Engineer: What is the target, and where does the nanobody sit on it?

Analyst: It is a DUF7018 domain-containing protein from Bacillus, possibly just one domain. The site is a mostly helical surface mixing charged and hydrophobic side chains. All structures and effects here are computed by comparing predicted interfaces, and none is measured.

Engineer: The target sequence is: MNAKKLVIFVLPIMLLGGCGTDSTDKVEKKLGSKIESKEEKTVNSTRKLKVEEYAPALIEPMTDATKIFTDIENLLKTDKPYEEFKADHQVMVTSLNKDFKKIKEINPPNEFVEEQKQMVKVMETYEEACRLQTEAFSEKNKEKMELSKQKMYEAGKLSKEITTRIGDRLGEMERQGKG

The starting nanobody is: QVQLVESGGGSVQAGGSLRLSCAASGNTFSIRVVGWFRQAPGKEREGVAALVPGYDITYYADSVKGRFTVSLDNAKNTVYLQMNSLKPEDTALYYCAARNSYLFFGSSPNSGNAYWGQGTQVTVSA

Co-folded model of the target and the binder:
Amino acid sequence: MNAKKLVIFVLPIMLLGGCGTDSTDKVEKKLGSKIESKEEKTVNSTRKLKVEEYAPALIEPMTDATKIFTDIENLLKTDKPYEEFKADHQVMVTSLNKDFKKIKEINPPNEFVEEQKQMVKVMETYEEACRLQTEAFSEKNKEKMELSKQKMYEAGKLSKEITTRIGDRLGEMERQGKG
Amino acid sequence: QVQLVESGGGSVQAGGSLRLSCAASGNTFSIRVVGWFRQAPGKEREGVAALVPGYDITYYADSVKGRFTVSLDNAKNTVYLQMNSLKPEDTALYYCAARNSYLFFGSSPNSGNAYWGQGTQVTVSA
Repeated sequence: MNAKKLVIFVLPIMLLGGCGTDSTDKVEKKLGSKIESKEEKTVNSTRKLKVEEYAPALIEPMTDATKIFTDIENLLKTDKPYEEFKADHQVMVTSLNKDFKKIKEINPPNEFVEEQKQMVKVMETYEEACRLQTEAFSEKNKEKMELSKQKMYEAGKLSKEITTRIGDRLGEMERQGKG
Repeated sequence: QVQLVESGGGSVQAGGSLRLSCAASGNTFSIRVVGWFRQAPGKEREGVAALVPGYDITYYADSVKGRFTVSLDNAKNTVYLQMNSLKPEDTALYYCAARNSYLFFGSSPNSGNAYWGQGTQVTVSA
């Protein structure tokens, strides 16, 4: 399947209300020094987050995933057979799955348990879409490619709804004097 | 600007080992993927191995899988390529490369954000 014939939706970036600062630049600058050591935080990945920690915990891996999806889109816009980009595609999908895992492993505050449940479903849908995309290229399977596109669209739409709801609820909590 | 300096090349008999080093300096914050290419005389440059530091992911070309290992020393900003069980077919000029995108092995219309070392020669005699 030729890259020009494939349309992929980019993962929406969640924007936090009241933040006029360029927080994505700060996260990108920190992550851009990836040759320097970045300690794994696996030991504390199960700690229940405070309300104010939830949105920041989503932003980092979602921003990283969005950059990878953008690179996949750029690669797929080229008129190249899969064998020429297979290695890059495999590396990118593996990297995405680690971002999805980080998001699924968030232990949410009580206030956001339902949003976290929905976000886990979104990540599982993205994982399935990535698997289908890889299989579709390997098998030259149009049906799997179309199904992958449908799942990407579904996950992106639901992700946007969830992140909007989180932002609205954080804004409501601040107006009531609670964060 | 990122500068990459390779070292560790040389001559070795088949079955031997070499370790290449790539010291990175400059503004490395944006680097997403780092790794190695090689070019044998009369052949196209080919990807050998890559490391994605942020995810601790490595990738190897089929021709070197199981024999070569890429690794990173964060304290020294240095990427290594350990080459074991070397074959005459591994003879090439080896280049360290870094990218500020995840598009590492394939060419991209907008690949101007790639950084390259000058290369180090590896020669494997029968």

Numbering runs sequentially along each chain, with no antibody scheme. Mutations are always in the binder, and the residues they touch are the target's. Each candidate is compared with its parent, the best design so far.

What about threonine 28 to isoleucine with glycine 106 to glutamate? Thr28 in CDR1 rests on Ile35, and the Gly106 backbone in CDR3 hydrogen-bonds to Asp88.

Analyst: The pair is a predicted loss. Glu106 keeps the backbone bond and adds a salt bridge to Lys80, while Ile28 has no lasting contact. Neither mutation can be blamed separately.

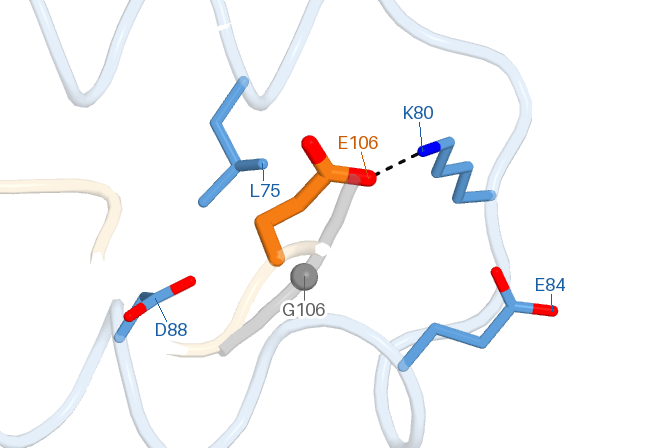
Glycine 106 to glutamate near the target's Lys80 and Asp88, with the old side chain gray, the new one orange and target residues blue. In every panel, a dashed line is a polar contact in that particular model; the text follows the consensus of the predictions, so the two can differ.

Engineer: And threonine 28 to isoleucine with phenylalanine 29 to methionine? Phe29 lies against Gly32 and Ser33, bonding backbone to backbone with the latter.

Analyst: Predicted affinity is far lower. No reliable pose emerges, so the cause is unclear.

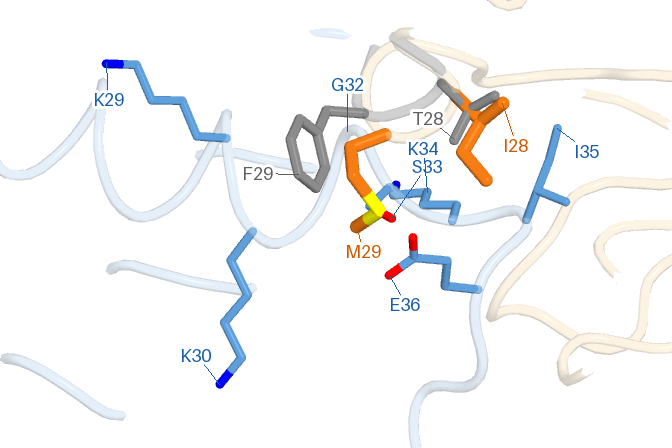
Threonine 28 to isoleucine and phenylalanine 29 to methionine, laid onto the parent's pose near the target's Gly32, Ser33 and Ile35.

Engineer: Serine 108 to isoleucine? This CDR3 serine has no persistent target contact.

Analyst: That is predicted to be severely damaging here. The binder's placement becomes uncertain, leaving no contacts to interpret.

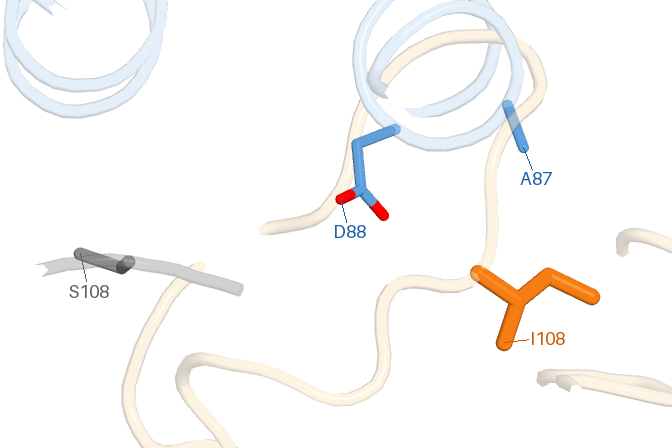
Serine 108 to isoleucine, laid onto the parent's pose near the target's Ala87 and Asp88.

Engineer: Leu103 in CDR3 packs against Asp71, Leu75 and Met92. How does leucine 103 to histidine fare?

Analyst: It underperforms badly in silico. His103 keeps those neighbours, reaches Asn74 and hydrogen-bonds to the Asp71 backbone, but the binder's Tyr55 loses Ile68 and Ser95. A polar ring probably suits the greasy Leu75 and Met92 patch poorly.

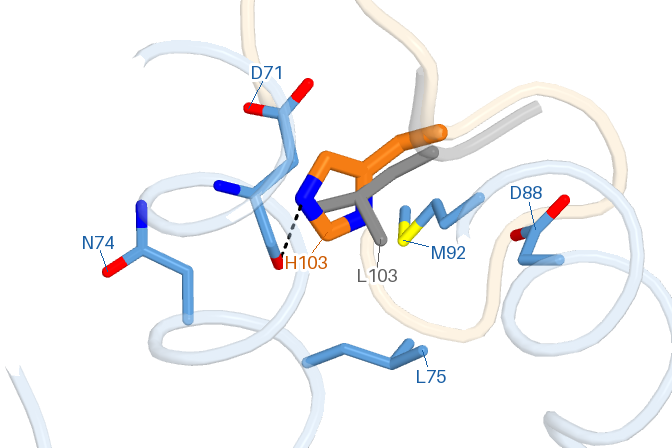
Leucine 103 to histidine among the target's Asp71, Asn74, Leu75 and Met92.

Engineer: What of phenylalanine 105 to tryptophan? Phe105 covers Ala87 and Asp88, with a backbone bond to Asp88.

Analyst: It is predicted to destabilize the complex. Trp105 retains those contacts, but the pose moves and the binder's Ser107 loses its backbone bond to Lys80. The larger ring may fit only by displacing the binder.

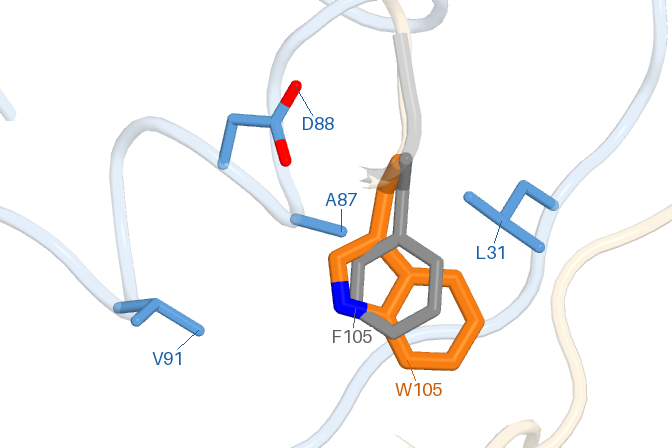
Phenylalanine 105 to tryptophan near the target's Ala87, Asp88 and Val91, with the parent laid onto the new pose.

Engineer: Ser101 in CDR3 just grazes Asp71. What does serine 101 to proline do?

Analyst: It brings a large predicted loss, with no dependable pose. Proline restricts the backbone and lacks an amide hydrogen, which could distort the loop.

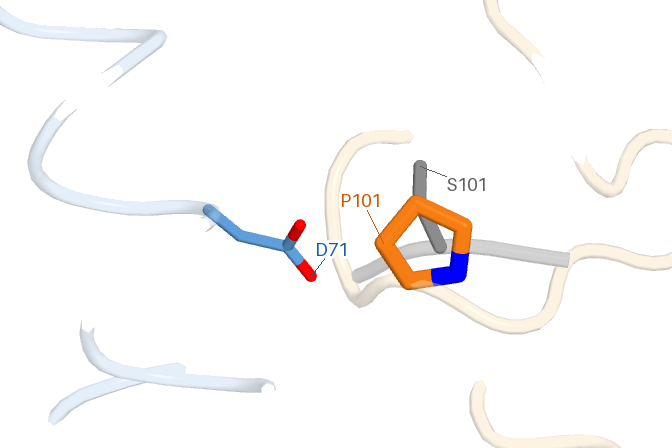
Serine 101 to proline beside the target's Asp71.

Engineer: And serine 101 to arginine, beside that same aspartate?

Analyst: Predicted affinity is much lower. Arg101 forms a salt bridge with Asp71, but the pose shifts and the binder's Tyr55 leaves Ile68. Together with proline, this suggests the position needs a small, unconstrained residue.

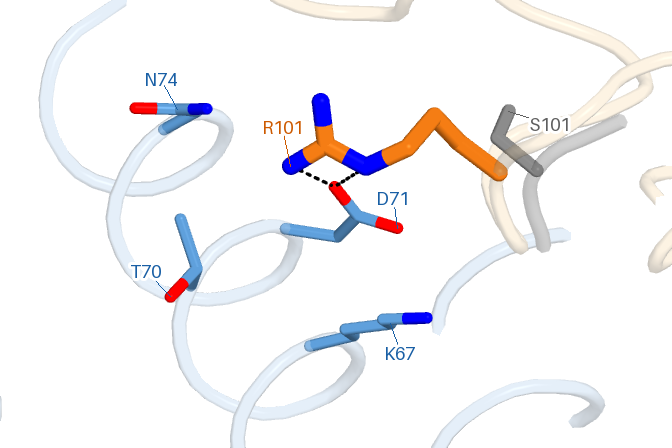
Serine 101 to arginine near the target's Lys67, Asp71 and Asn74.

Engineer: Tyr59 in CDR2 leans on Ala87 and Val91. What about tyrosine 59 to histidine?

Analyst: This candidate outperforms in silico and becomes the parent. His59 touches the same pair, and the binder's Ser107 loses its Lys80 bond, so the contacts don't explain the gain.

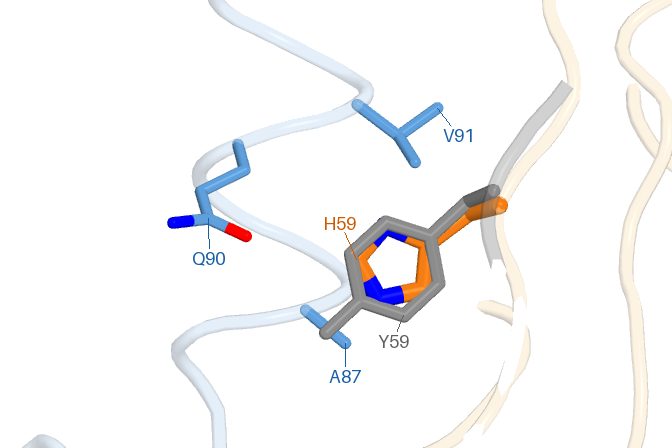
Tyrosine 59 to histidine near the target's Ala87, Gln90 and Val91.

Engineer: Glycine 54 to glutamine? This CDR2 glycine only brushes Lys34.

Analyst: It is predicted to stabilize the complex and is carried forward. Gln54 hydrogen-bonds to Asp64, and the binder's Asn110 settles against Asn74. The amide probably helps by reaching a carboxylate that glycine cannot.

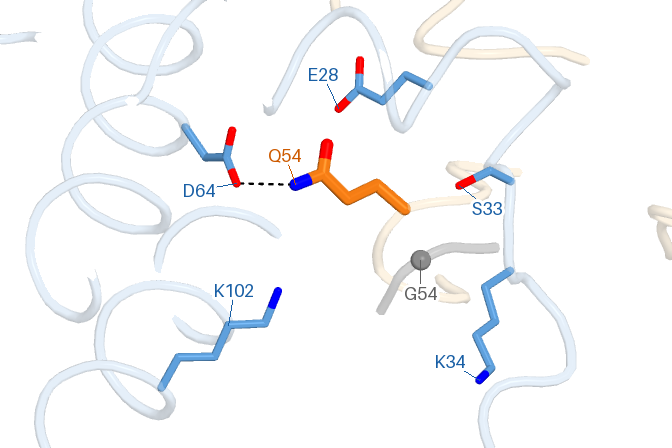
Glycine 54 to glutamine near the target's Lys34 and Asp64.

Engineer: Phe29 now only skims Asp25 and Glu28 through Lys30. How about phenylalanine 29 to histidine?

Analyst: That is predicted to be tolerated, without a gain, so the parent stays. His29 merely grazes Leu31, suggesting this position now contributes little.

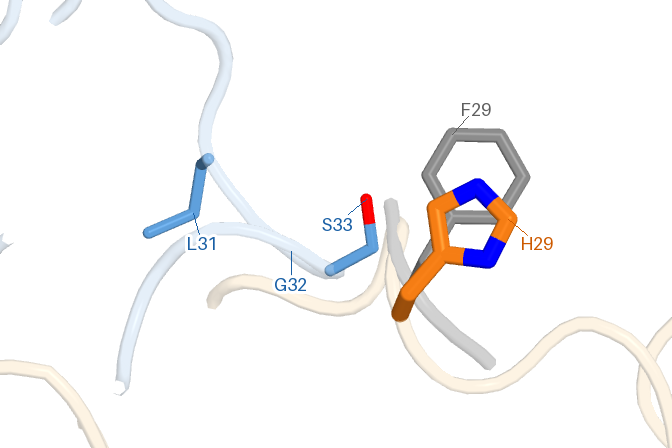
Phenylalanine 29 to histidine near the target's Leu31, Gly32 and Ser33, with the parent laid onto the new pose.

Engineer: What about glycine 106 to glutamate with serine 108 to isoleucine? Gly106 bonds to Asp88, and Ser108 lightly touches Thr78.

Analyst: Predicted affinity is about unchanged, and neither is kept. Glu106 pairs with Lys80 and meets Phe85, but sits near the like-charged Glu84, which may offset the benefit. Ile108 packs against Asn74, Leu75 and Thr78, while the binder's Asn110 loses Asn74. Isoleucine's earlier penalty evidently depends on context.

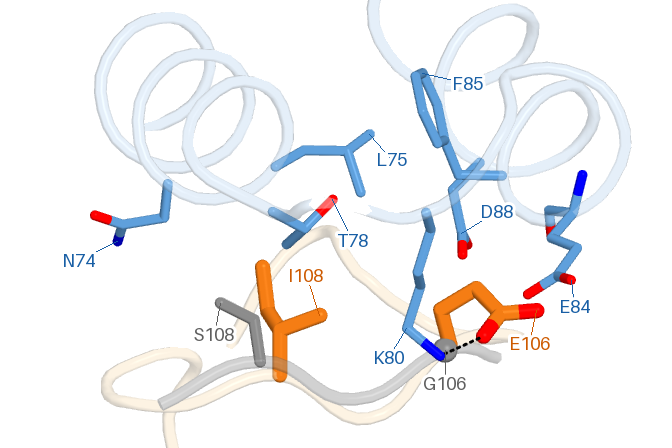
Glycine 106 to glutamate and serine 108 to isoleucine near the target's Leu75, Thr78, Lys80 and Glu84.

Engineer: And phenylalanine 29 to serine with tyrosine 55 to lysine? Phe29 remains peripheral. Tyr55 in CDR2 nestles among Ile68, Ser95, Lys98 and Asp99, hydrogen-bonding to the last.

Analyst: Together they are predicted to be damaging. Ser29 hardly touches Lys30. Lys55 forms salt bridges with Asp64 and Asp99 but gives up Ile68, and the binder's Gln54 loses Asp64. Losing the aromatic ring is a plausible cause, though it isn't isolated.

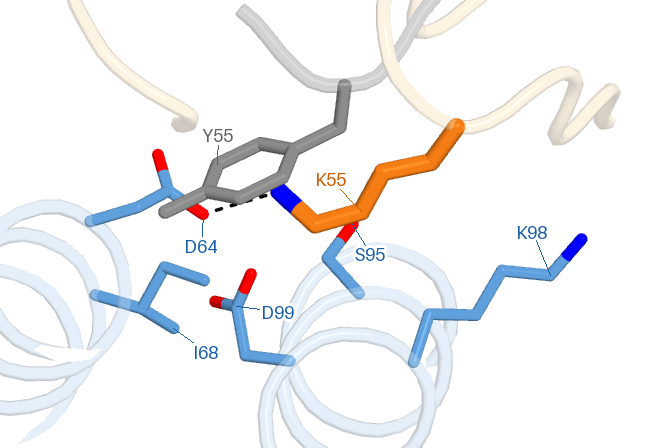
Tyrosine 55 to lysine among the target's Asp64, Ile68, Lys98 and Asp99.

Engineer: Isoleucine 57 to valine with glycine 106 to valine? Ile57 in CDR2 contacts Thr94, Ser95 and Lys98, and Gly106 offers only its backbone bond.

Analyst: A predicted gain makes this the new parent. The pose shifts, and Val57 trades Ser95 for Val91. Val106 keeps the Asp88 bond and packs against Leu75, Lys80 and Phe85. Filling that largely hydrophobic nook may help, but either mutation could be responsible.

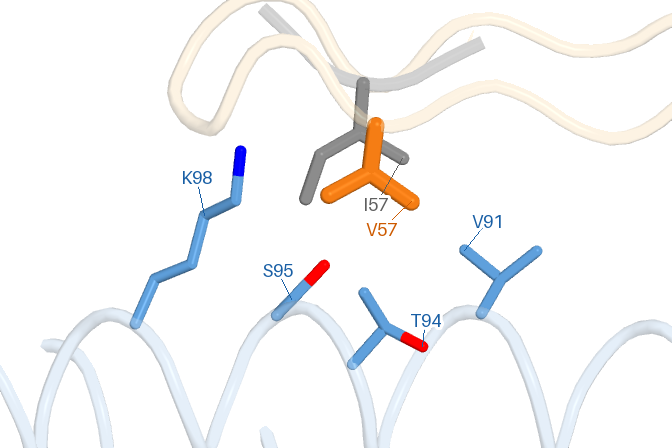
Isoleucine 57 to valine near the target's Val91, Thr94, Ser95 and Lys98.

Engineer: Ser101 still grazes Asp71. How does serine 101 to proline fare on this parent?

Analyst: It is predicted to destabilize the complex sharply. Pro101 also grazes Asp71, but the binder's Gln54 loses Asp64, and its Tyr55 loses Ile68 and a backbone bond to Lys98. Strain in CDR3 may be unsettling CDR2.

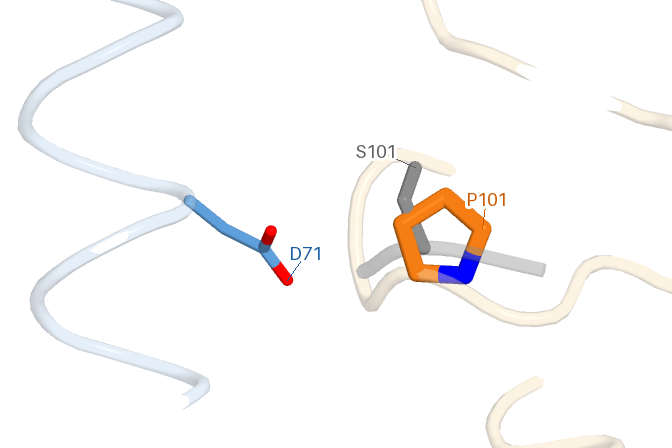
Serine 101 to proline beside the target's Asp71.

Engineer: Phenylalanine 29 to tyrosine with serine 108 to asparagine? Phe29 now has no regular partner, and Ser108 brushes Thr78.

Analyst: The pair is neutral in silico and is not kept. Neither new residue holds a contact, though the pose moves and the binder's Asn110 leaves Asn74.

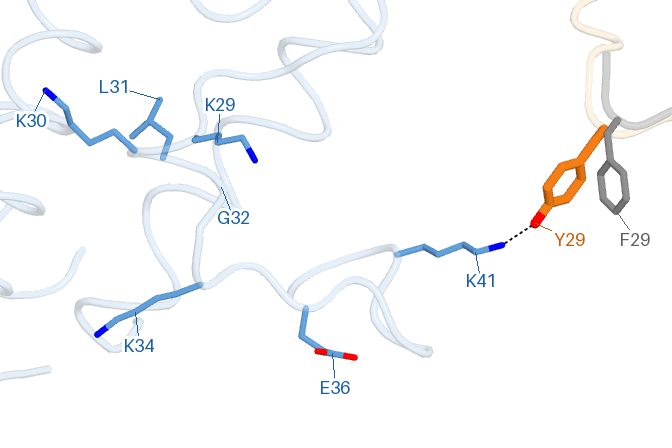
Phenylalanine 29 to tyrosine near the target's Lys29, Leu31 and Gly32.

Engineer: And glycine 26 to glutamate, at a CDR1 position with no stable contact?

Analyst: Predicted affinity holds level, so the parent stands. Glu26 finds no partner either, which likely explains it.

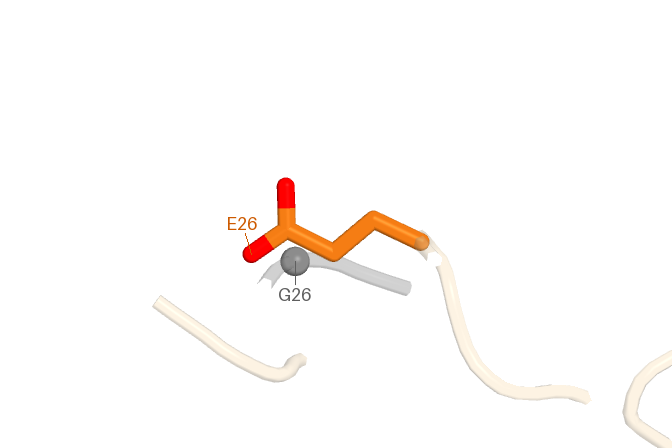
Glycine 26 to glutamate, with no target residue close enough to draw.

Engineer: Which design comes out best?

Analyst: The one carrying His59, Gln54, Val57 and Val106. It far outperforms the start in silico, with a confidently predicted interface.

Its sequence is: QVQLVESGGGSVQAGGSLRLSCAASGNTFSIRVVGWFRQAPGKEREGVAALVPQYDVTHYADSVKGRFTVSLDNAKNTVYLQMNSLKPEDTALYYCAARNSYLFFVSSPNSGNAYWGQGTQVTVSA

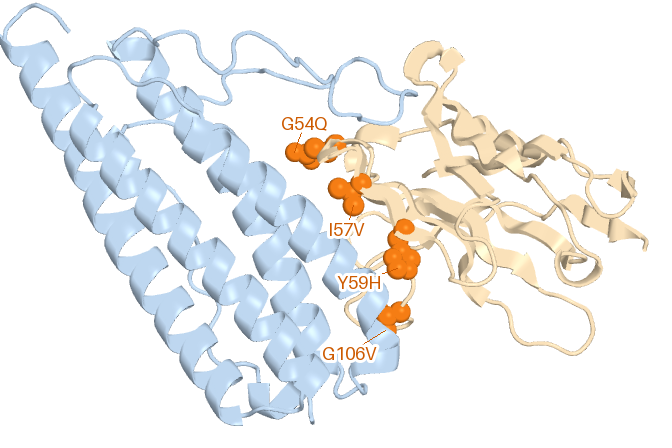
The final complex, with the target pale blue, the binder pale orange and side chains that differ from the start as orange spheres.

Engineer: So what does this target want from a binder?

Analyst: The predictions favor a CDR3 whose backbone at 104 to 106 hydrogen-bonds to the target's Asp88. Around that, they favor Tyr102 against Ile68 and Met92, Leu103 against Leu75 and Met92, and Phe105 over Ala87. In CDR2, they favor an amide at 54 reaching Asp64, Tyr55 between Ile68 and Asp99, and His59 against Val91. Compact hydrophobic valines at 57 and 106 are favored as a pair. In CDR1, Arg32 pairs with Asp71, while 26 and 29 seem to matter little once the CDR2 mutations are in place.

They disfavor proline or arginine at 101, histidine at 103 and tryptophan at 105. Despite the target's many charges, no candidate that places a new salt bridge at the mutated position beats its parent in silico, so preserving close packing and backbone bonds looks more promising.